# Mutating a minibinder against the pyocin activator PrtN

The target was the pyocin activator protein PrtN from Alteromonadales, or possibly one domain of it. Its binding site was mostly helical, with a short loop, and mixed hydrophobic and charged side chains. The binder was an 85-residue minibinder. Every structure and binding verdict here came from computation, not from experiment.

Target sequence: MTKARNAAQSQTMYLLMAEYGATTLIPLEDFAFKVLGLSVNSAKSKAKSNELPFAVTRMYNSQKAPWVVHMQDLAAYIEDRCSAARIEWGKAQSF

Starting binder: SKEEQMEKFIDNMVKHMPLDEEAREKVRALFRILMSLSEDEDEAEVYEELIESFDPEMKEKVDAIRIVFLEAMLALSADEREEDQ

This is the structural model for those sequences.
Amino acid sequence: MTKARNAAQSQTMYLLMAEYGATTLIPLEDFAFKVLGLSVNSAKSKAKSNELPFAVTRMYNSQKAPWVVHMQDLAAYIEDRCSAARIEWGKAQSF
Amino acid sequence: SKEEQMEKFIDNMVKHMPLDEEAREKVRALFRILMSLSEDEDEAEVYEELIESFDPEMKEKVDAIRIVFLEAMLALSADEREEDQ
């Protein structure tokens, strides 16, 4: 494990807590577009078919319950995407 | 103007990418949706359709733009909470 990855993930956790509150489970509907670039309907469909890039579960035992994700898993996903985006931008943009 | 700033931002972001005018219009549409901060499901569906119209390699590069905006949006939310105190 690298020190830089752990520090970046901690910063992302802080930012997520600022956006969504101090909670461990975030409803899929709250971040579907901003984090995944998906409509809520598309995100729910992918949750049912296990096509999302992280584990999701129902908030309670019902097919009508909202899908939720652990904030730690969301933070890890965001950091992976940000790291990849920074590498791609360095190669393509020459900023 | 905001449209002039958007064009400069887009030009800088894609200056090394071979985008034709149709692809640039798609990037403009994506950018407008991102900047609106809309939670409109119809706009989210338009965004999704536009992204899917790109080749897989280009999708990844255009999606990187969204991720940069996501980080910025999260940082702005943290700043707004500090101001409320």

At the start, the binder's helix 4 lay along target K34, V35, I78 and C82 and reached E19. Helices 2 and 3 met target F33, helix 3 also followed the G37–S39 loop, and helix 1 touched target W89. Each round mutated the best binder so far, called the working design.

## Round 1: H16E

H16E scored level with the starting design, which was kept. In helix 1, H16 had packed against target A92 and Q93 and hydrogen-bonded to the Q93 backbone. The glutamate made no lasting contact, so those interactions probably contributed little.

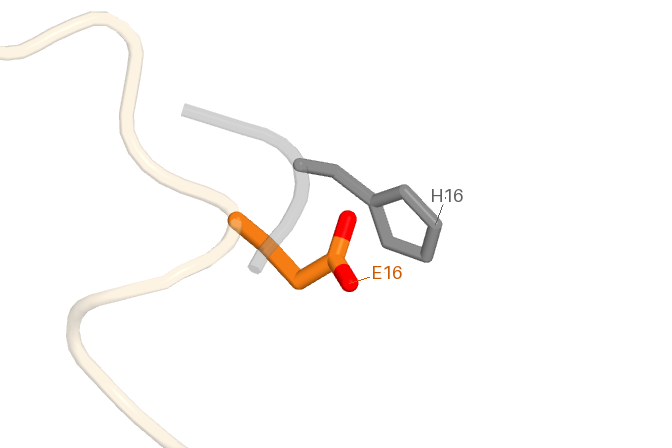
H16E, with the old binder laid onto the new pose and the old side chain gray, the new one orange and no target residue (blue in these close-ups) near enough to draw. Only one of the repeated predictions is pictured each time, with dashes for its possible hydrogen bonds; only those that persist from model to model count as bonds in the text.

## Round 2: V68A/L70G

V68A/L70G underperformed in silico and was dropped. The variant could not be placed reliably on the target. Both positions lay in helix 4, where V68 had made no steady contact but L70 had packed against target K34, V35 and I78. Glycine removes that packing and tends to destabilize helices, making L70G the likelier cause, though it was not tested alone.

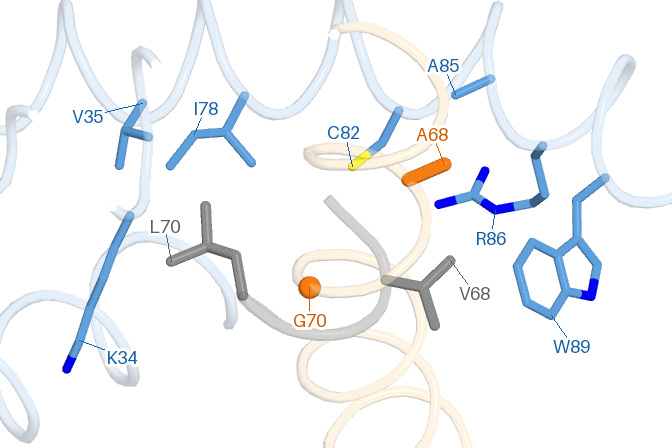
V68A/L70G with target K34, V35, I78, C82 and A85.

## Round 3: V68L/S77R

The predicted effect of V68L/S77R was positive, and this became the working design. Leucine reached target C82 and A85, which the shorter valine had not engaged. Farther along helix 4, R77 replaced serine's hydrogen bond to target E19 with a salt bridge, despite approaching the like charge of target K34. The binder's own R81 also paired with E19. Added packing, better charge pairing or both could explain the gain.

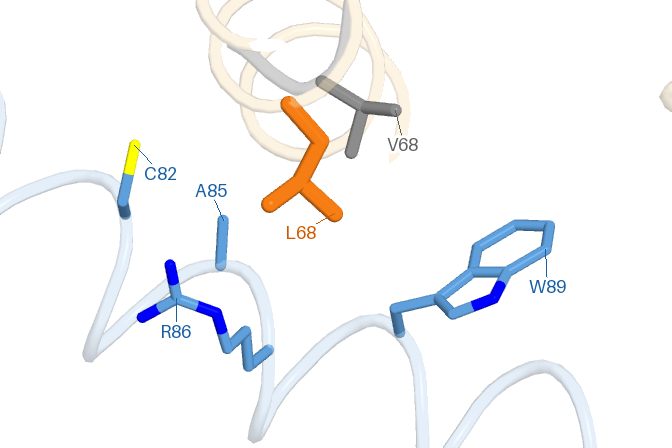
V68L with target C82, A85, R86 and W89.

## Round 4: I67F/M73W

I67F/M73W outperformed the working design in silico and replaced it. In helix 4, I67 had packed on target R81 and C82, and phenylalanine extended this to V35 and Y77. M73 had by then no steady partner, whereas tryptophan lay against target E19 and K34. Broad rings can cover both hydrophobic residues and the aliphatic stems of charged ones, which plausibly helped, but the credit could not be divided.

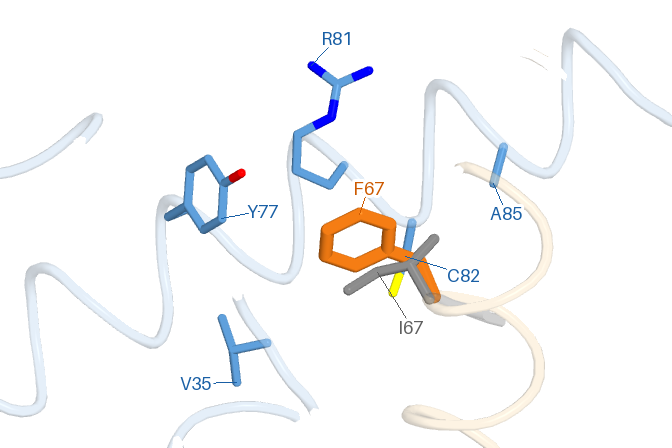
I67F with target V35, Y77, R81 and C82.

## Round 5: F67L/E82F

F67L/E82F scored below the working design and was set aside. Leucine kept target R81 but gave up V35, Y77 and C82. Near the end of helix 4, binder F82 packed on target Y14, which the glutamate had only grazed. A ring at the edge apparently did not make up for losing one in the middle.

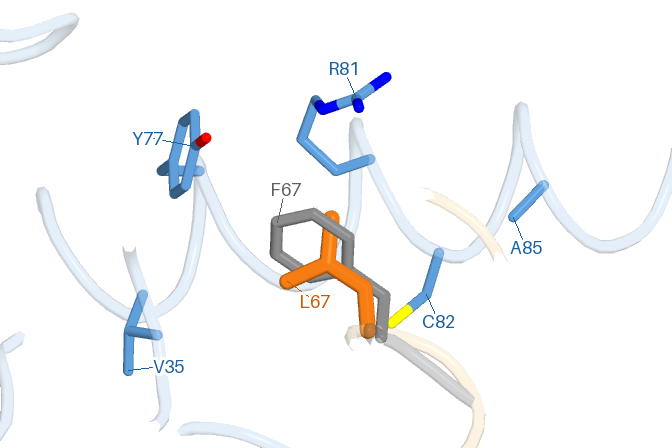
F67L with target V35, Y77, R81 and C82.

## Round 6: M13K

M13K had a positive predicted effect and was carried forward. The helix 1 methionine no longer had a steady contact, while lysine hydrogen-bonded to the backbone of target S94 and packed on F95. Binder F31 and F69 also met F95, and L68 reached target W89. The benefit may have come from better engagement of the target's C-terminal end.

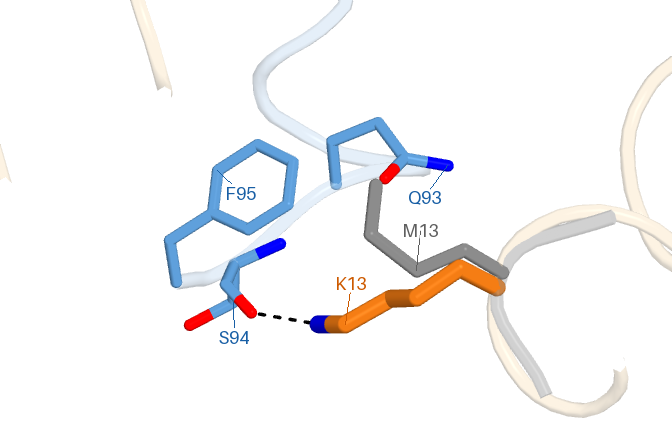
M13K with target Q93, S94 and F95.

## Round 7: L19I/M58L

L19I/M58L scored above the working design and took its place. Neither loop position 19 nor helix 4 position 58 held a contact with the target, before or after. Elsewhere, binder K13 left target S94 and F95 and joined H16 against W89, and binder L34 gained a backbone hydrogen bond to target K34. These conservative swaps may have adjusted the binder's internal packing, but the contacts offered no direct explanation.

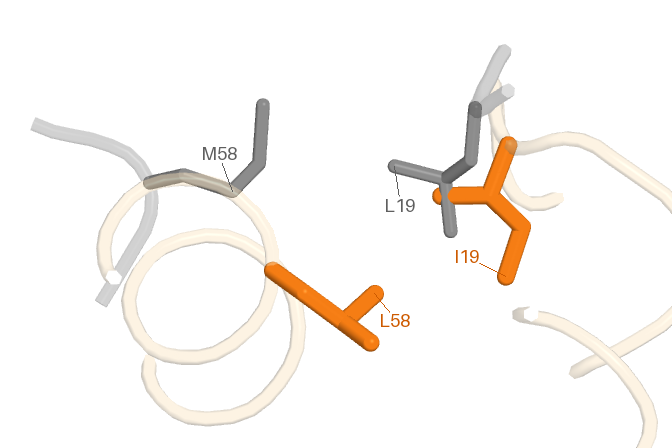
L19I/M58L, with no target residue near enough to draw.

## Round 8: A64F

The predicted effect of A64F was strongly negative, so it was discarded. Both the alanine and the phenylalanine, in helix 4, packed against target E88. However, binder L34 and E43 lost their packing on target F33, and D63 lost its backbone hydrogen bond to target R81. The ring may have been too bulky for this close approach, shifting the binder.

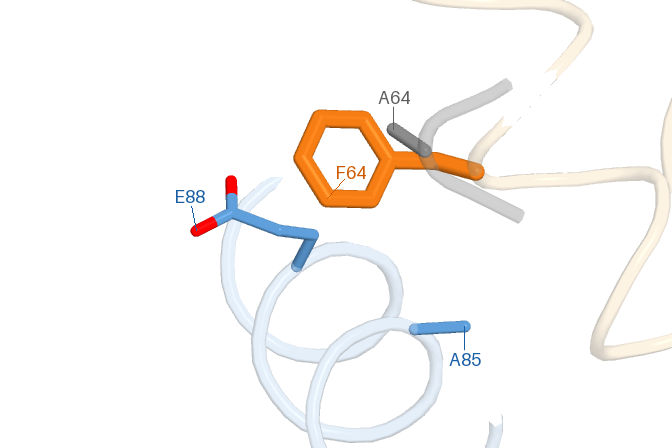
A64F with target A85 and E88.

## Round 9: A64F/R66Q

A64F/R66Q fell far below the working design in silico and was not kept. No trustworthy binding pose emerged. Previously, A64 had rested on target E88, and its helix 4 neighbor R66 had hydrogen-bonded to the backbone of target K34 and V35. Since A64F was very costly alone, this round said little about the glutamine.

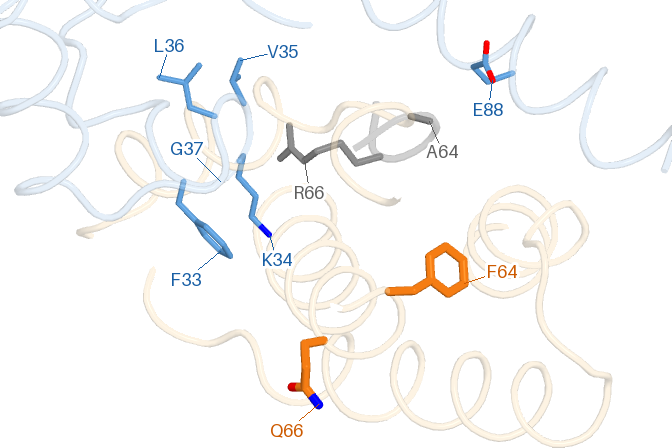
A64F/R66Q laid onto the earlier design's pose, with target K34, V35, L36, G37 and E88.

## Round 10: A44M/E45S

A44M/E45S underperformed in silico, leaving the working design unchanged. In helix 3, methionine kept alanine's packing on target F33 and S39 and added V40. Position 45 only brushed target S39 as either residue. Binder E43 lost F33 and H16 lost W89, so the larger side chain may have disturbed the fit, though losing the glutamate could also have mattered.

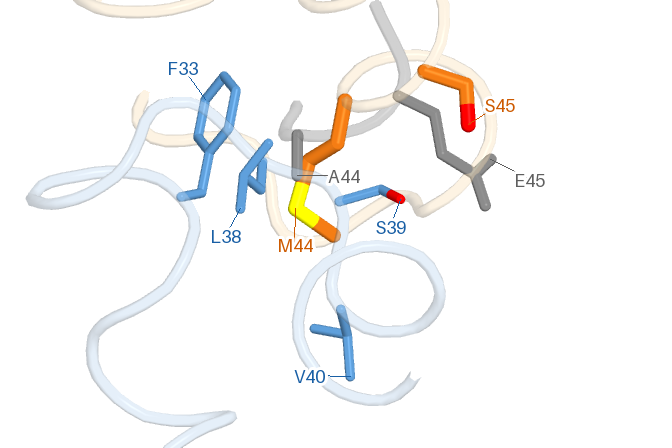
A44M/E45S with target F33, L38, S39 and V40.

## Round 11: R66Q

R66Q alone scored below the working design and was dropped. Glutamine lost arginine's hydrogen bonds to the backbone of target K34 and V35 and scarcely reached V35. Arginine's length and guanidinium group suit exposed carbonyls at the end of a helix, a role the shorter, neutral amide apparently could not fill.

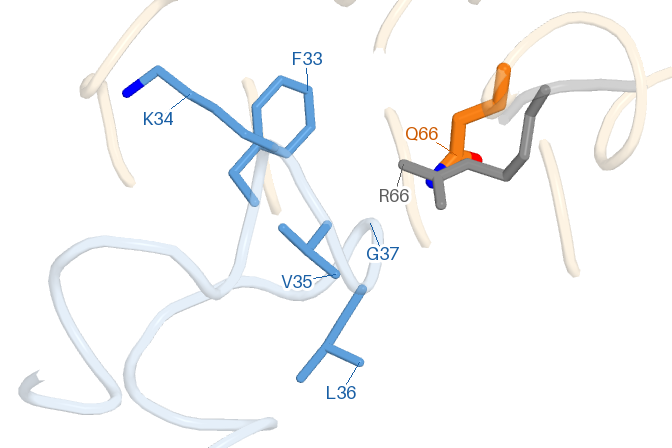
R66Q with target K34, V35, L36 and G37.

## Round 12: L34M/R66Q

For L34M/R66Q the predicted effect was negative, and neither mutation was kept. In helix 2, methionine retained leucine's backbone hydrogen bond to target K34, but its packing moved from F33 to K34. Q66 again lacked the arginine's hydrogen bonds, merely skimming target V35 and R81, which might have been enough to explain the decline.

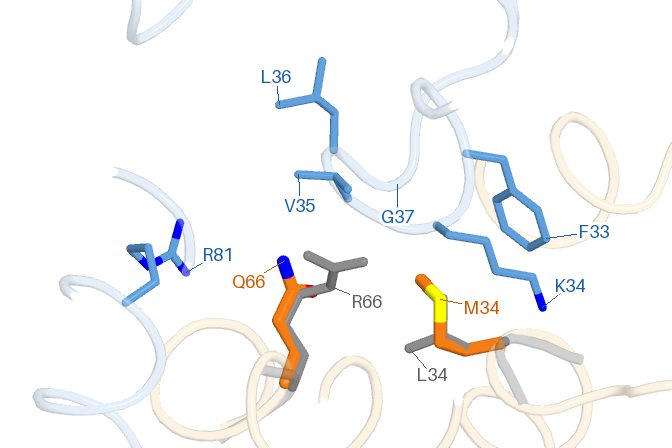
L34M/R66Q with target F33, K34, V35 and R81.

## Round 13: E57K/A75E

E57K/A75E scored lower than the working design and was abandoned. Both sites were in helix 4. Position 57 stayed clear of the target, while E75 packed on target L15, which alanine had not engaged. Binder F67 also lost target V35 and I78. Placing a carboxylate against a leucine may have been unfavorable, but the charge reversal at 57 could not be excluded.

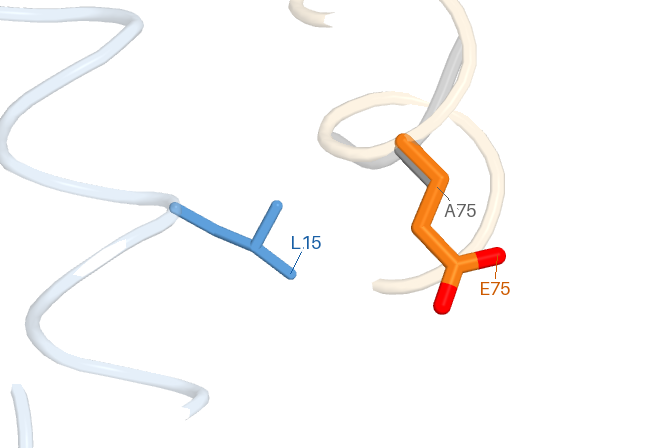
A75E with target L15.

## Round 14: L34M

L34M alone underperformed heavily in silico and was not adopted. Methionine kept the packing on target F33 and the backbone bond to K34, and added packing on K34. Binder H16, E43 and D63 lost contacts, hinting at a shifted pose. The local contacts explained neither the size of the drop nor why it was milder alongside R66Q.

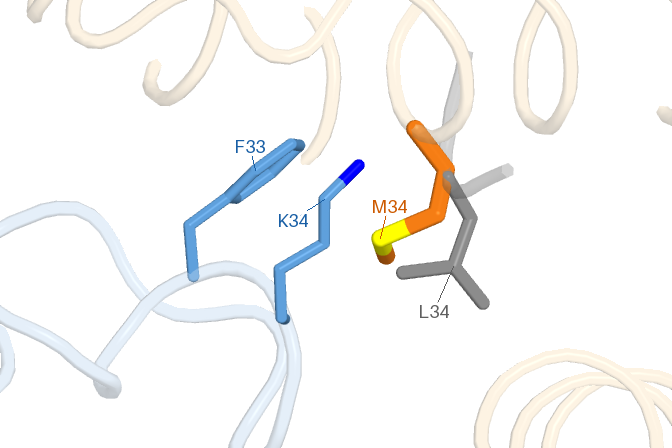
L34M with target F33 and K34.

## Round 15: L34Y/S36Y

The predicted effect of L34Y/S36Y was about neutral, so the working design stood. Y34 preserved leucine's interactions and added packing and a further hydrogen bond with target K34. In the adjoining loop, Y36 lost serine's backbone bond to K34 and found no partner. The changes may have offset each other, and bulk alone seemed an unlikely reason for methionine's poor showing.

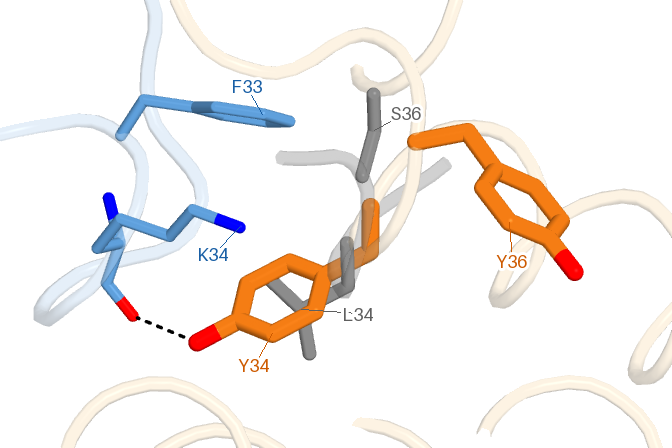
L34Y/S36Y with target F33 and K34.

## Round 16: P18N/A64F

P18N/A64F scored far below the working design and was discarded. The loop proline had lightly touched target A92, and asparagine made no steady contact. F64 spread over target A84, A85 and E88, but binder L34 and S36 lost their backbone bonds to K34. As in round 8, the ring seemed to cost contacts elsewhere.

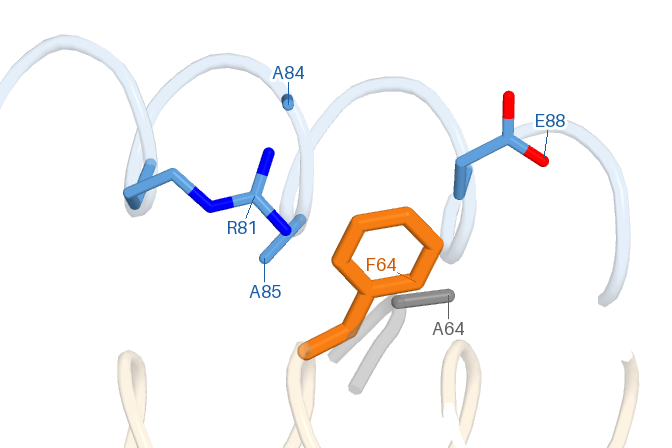
A64F with target R81, A84, A85 and E88.

## The final design

The best binder overall came from round 7 and carried M13K/L19I/M58L/I67F/V68L/M73W/S77R. It scored far above the start, with a confidently predicted interface.

Final binder: SKEEQMEKFIDNKVKHMPIDEEAREKVRALFRILMSLSEDEDEAEVYEELIESFDPELKEKVDAIRFLFLEAWLALRADEREEDQ

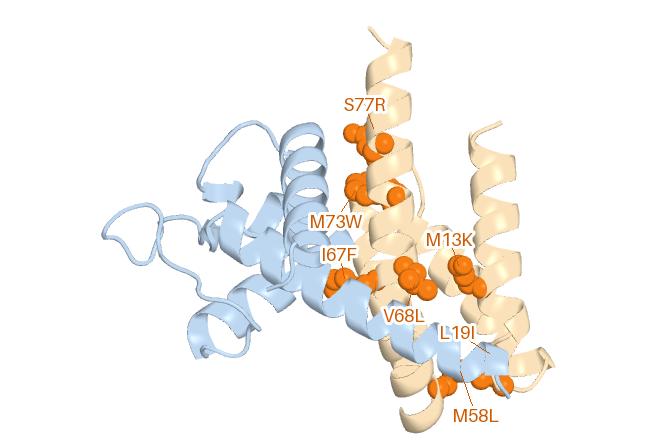
The whole final complex, with the target pale blue, the binder pale orange and side chains that differ from the start as orange spheres.

## What PrtN wants from a binder

The predictions favored a helix 4 with substantial hydrophobic side chains: F67 against target V35, Y77, I78, R81 and C82, L68 against A85, R86 and W89, L70 against K34, V35 and I78, and W73 against E19 and K34. Most of this evidence came from paired mutations, so individual contributions remained uncertain.

Around that core, the models favored arginine at binder position 66 for the target's K34–V35 backbone, and lysine over methionine at 13, near target W89. Binder R77 and R81 paired with target E19, and E71 with target R86. L34, A44 and Y47 covered target F33, while E48 hydrogen-bonded to target S39 and S42.

The clearest mutations to avoid, by prediction, were phenylalanine in place of the small A64, methionine at 34 and glutamine at 66. Variants that shrank 67 or 70, enlarged 44 or made 75 acidic also scored lower, though each carried a second mutation. Extra contacts at a mutated position did not guarantee better predicted binding, especially when others were lost across the interface.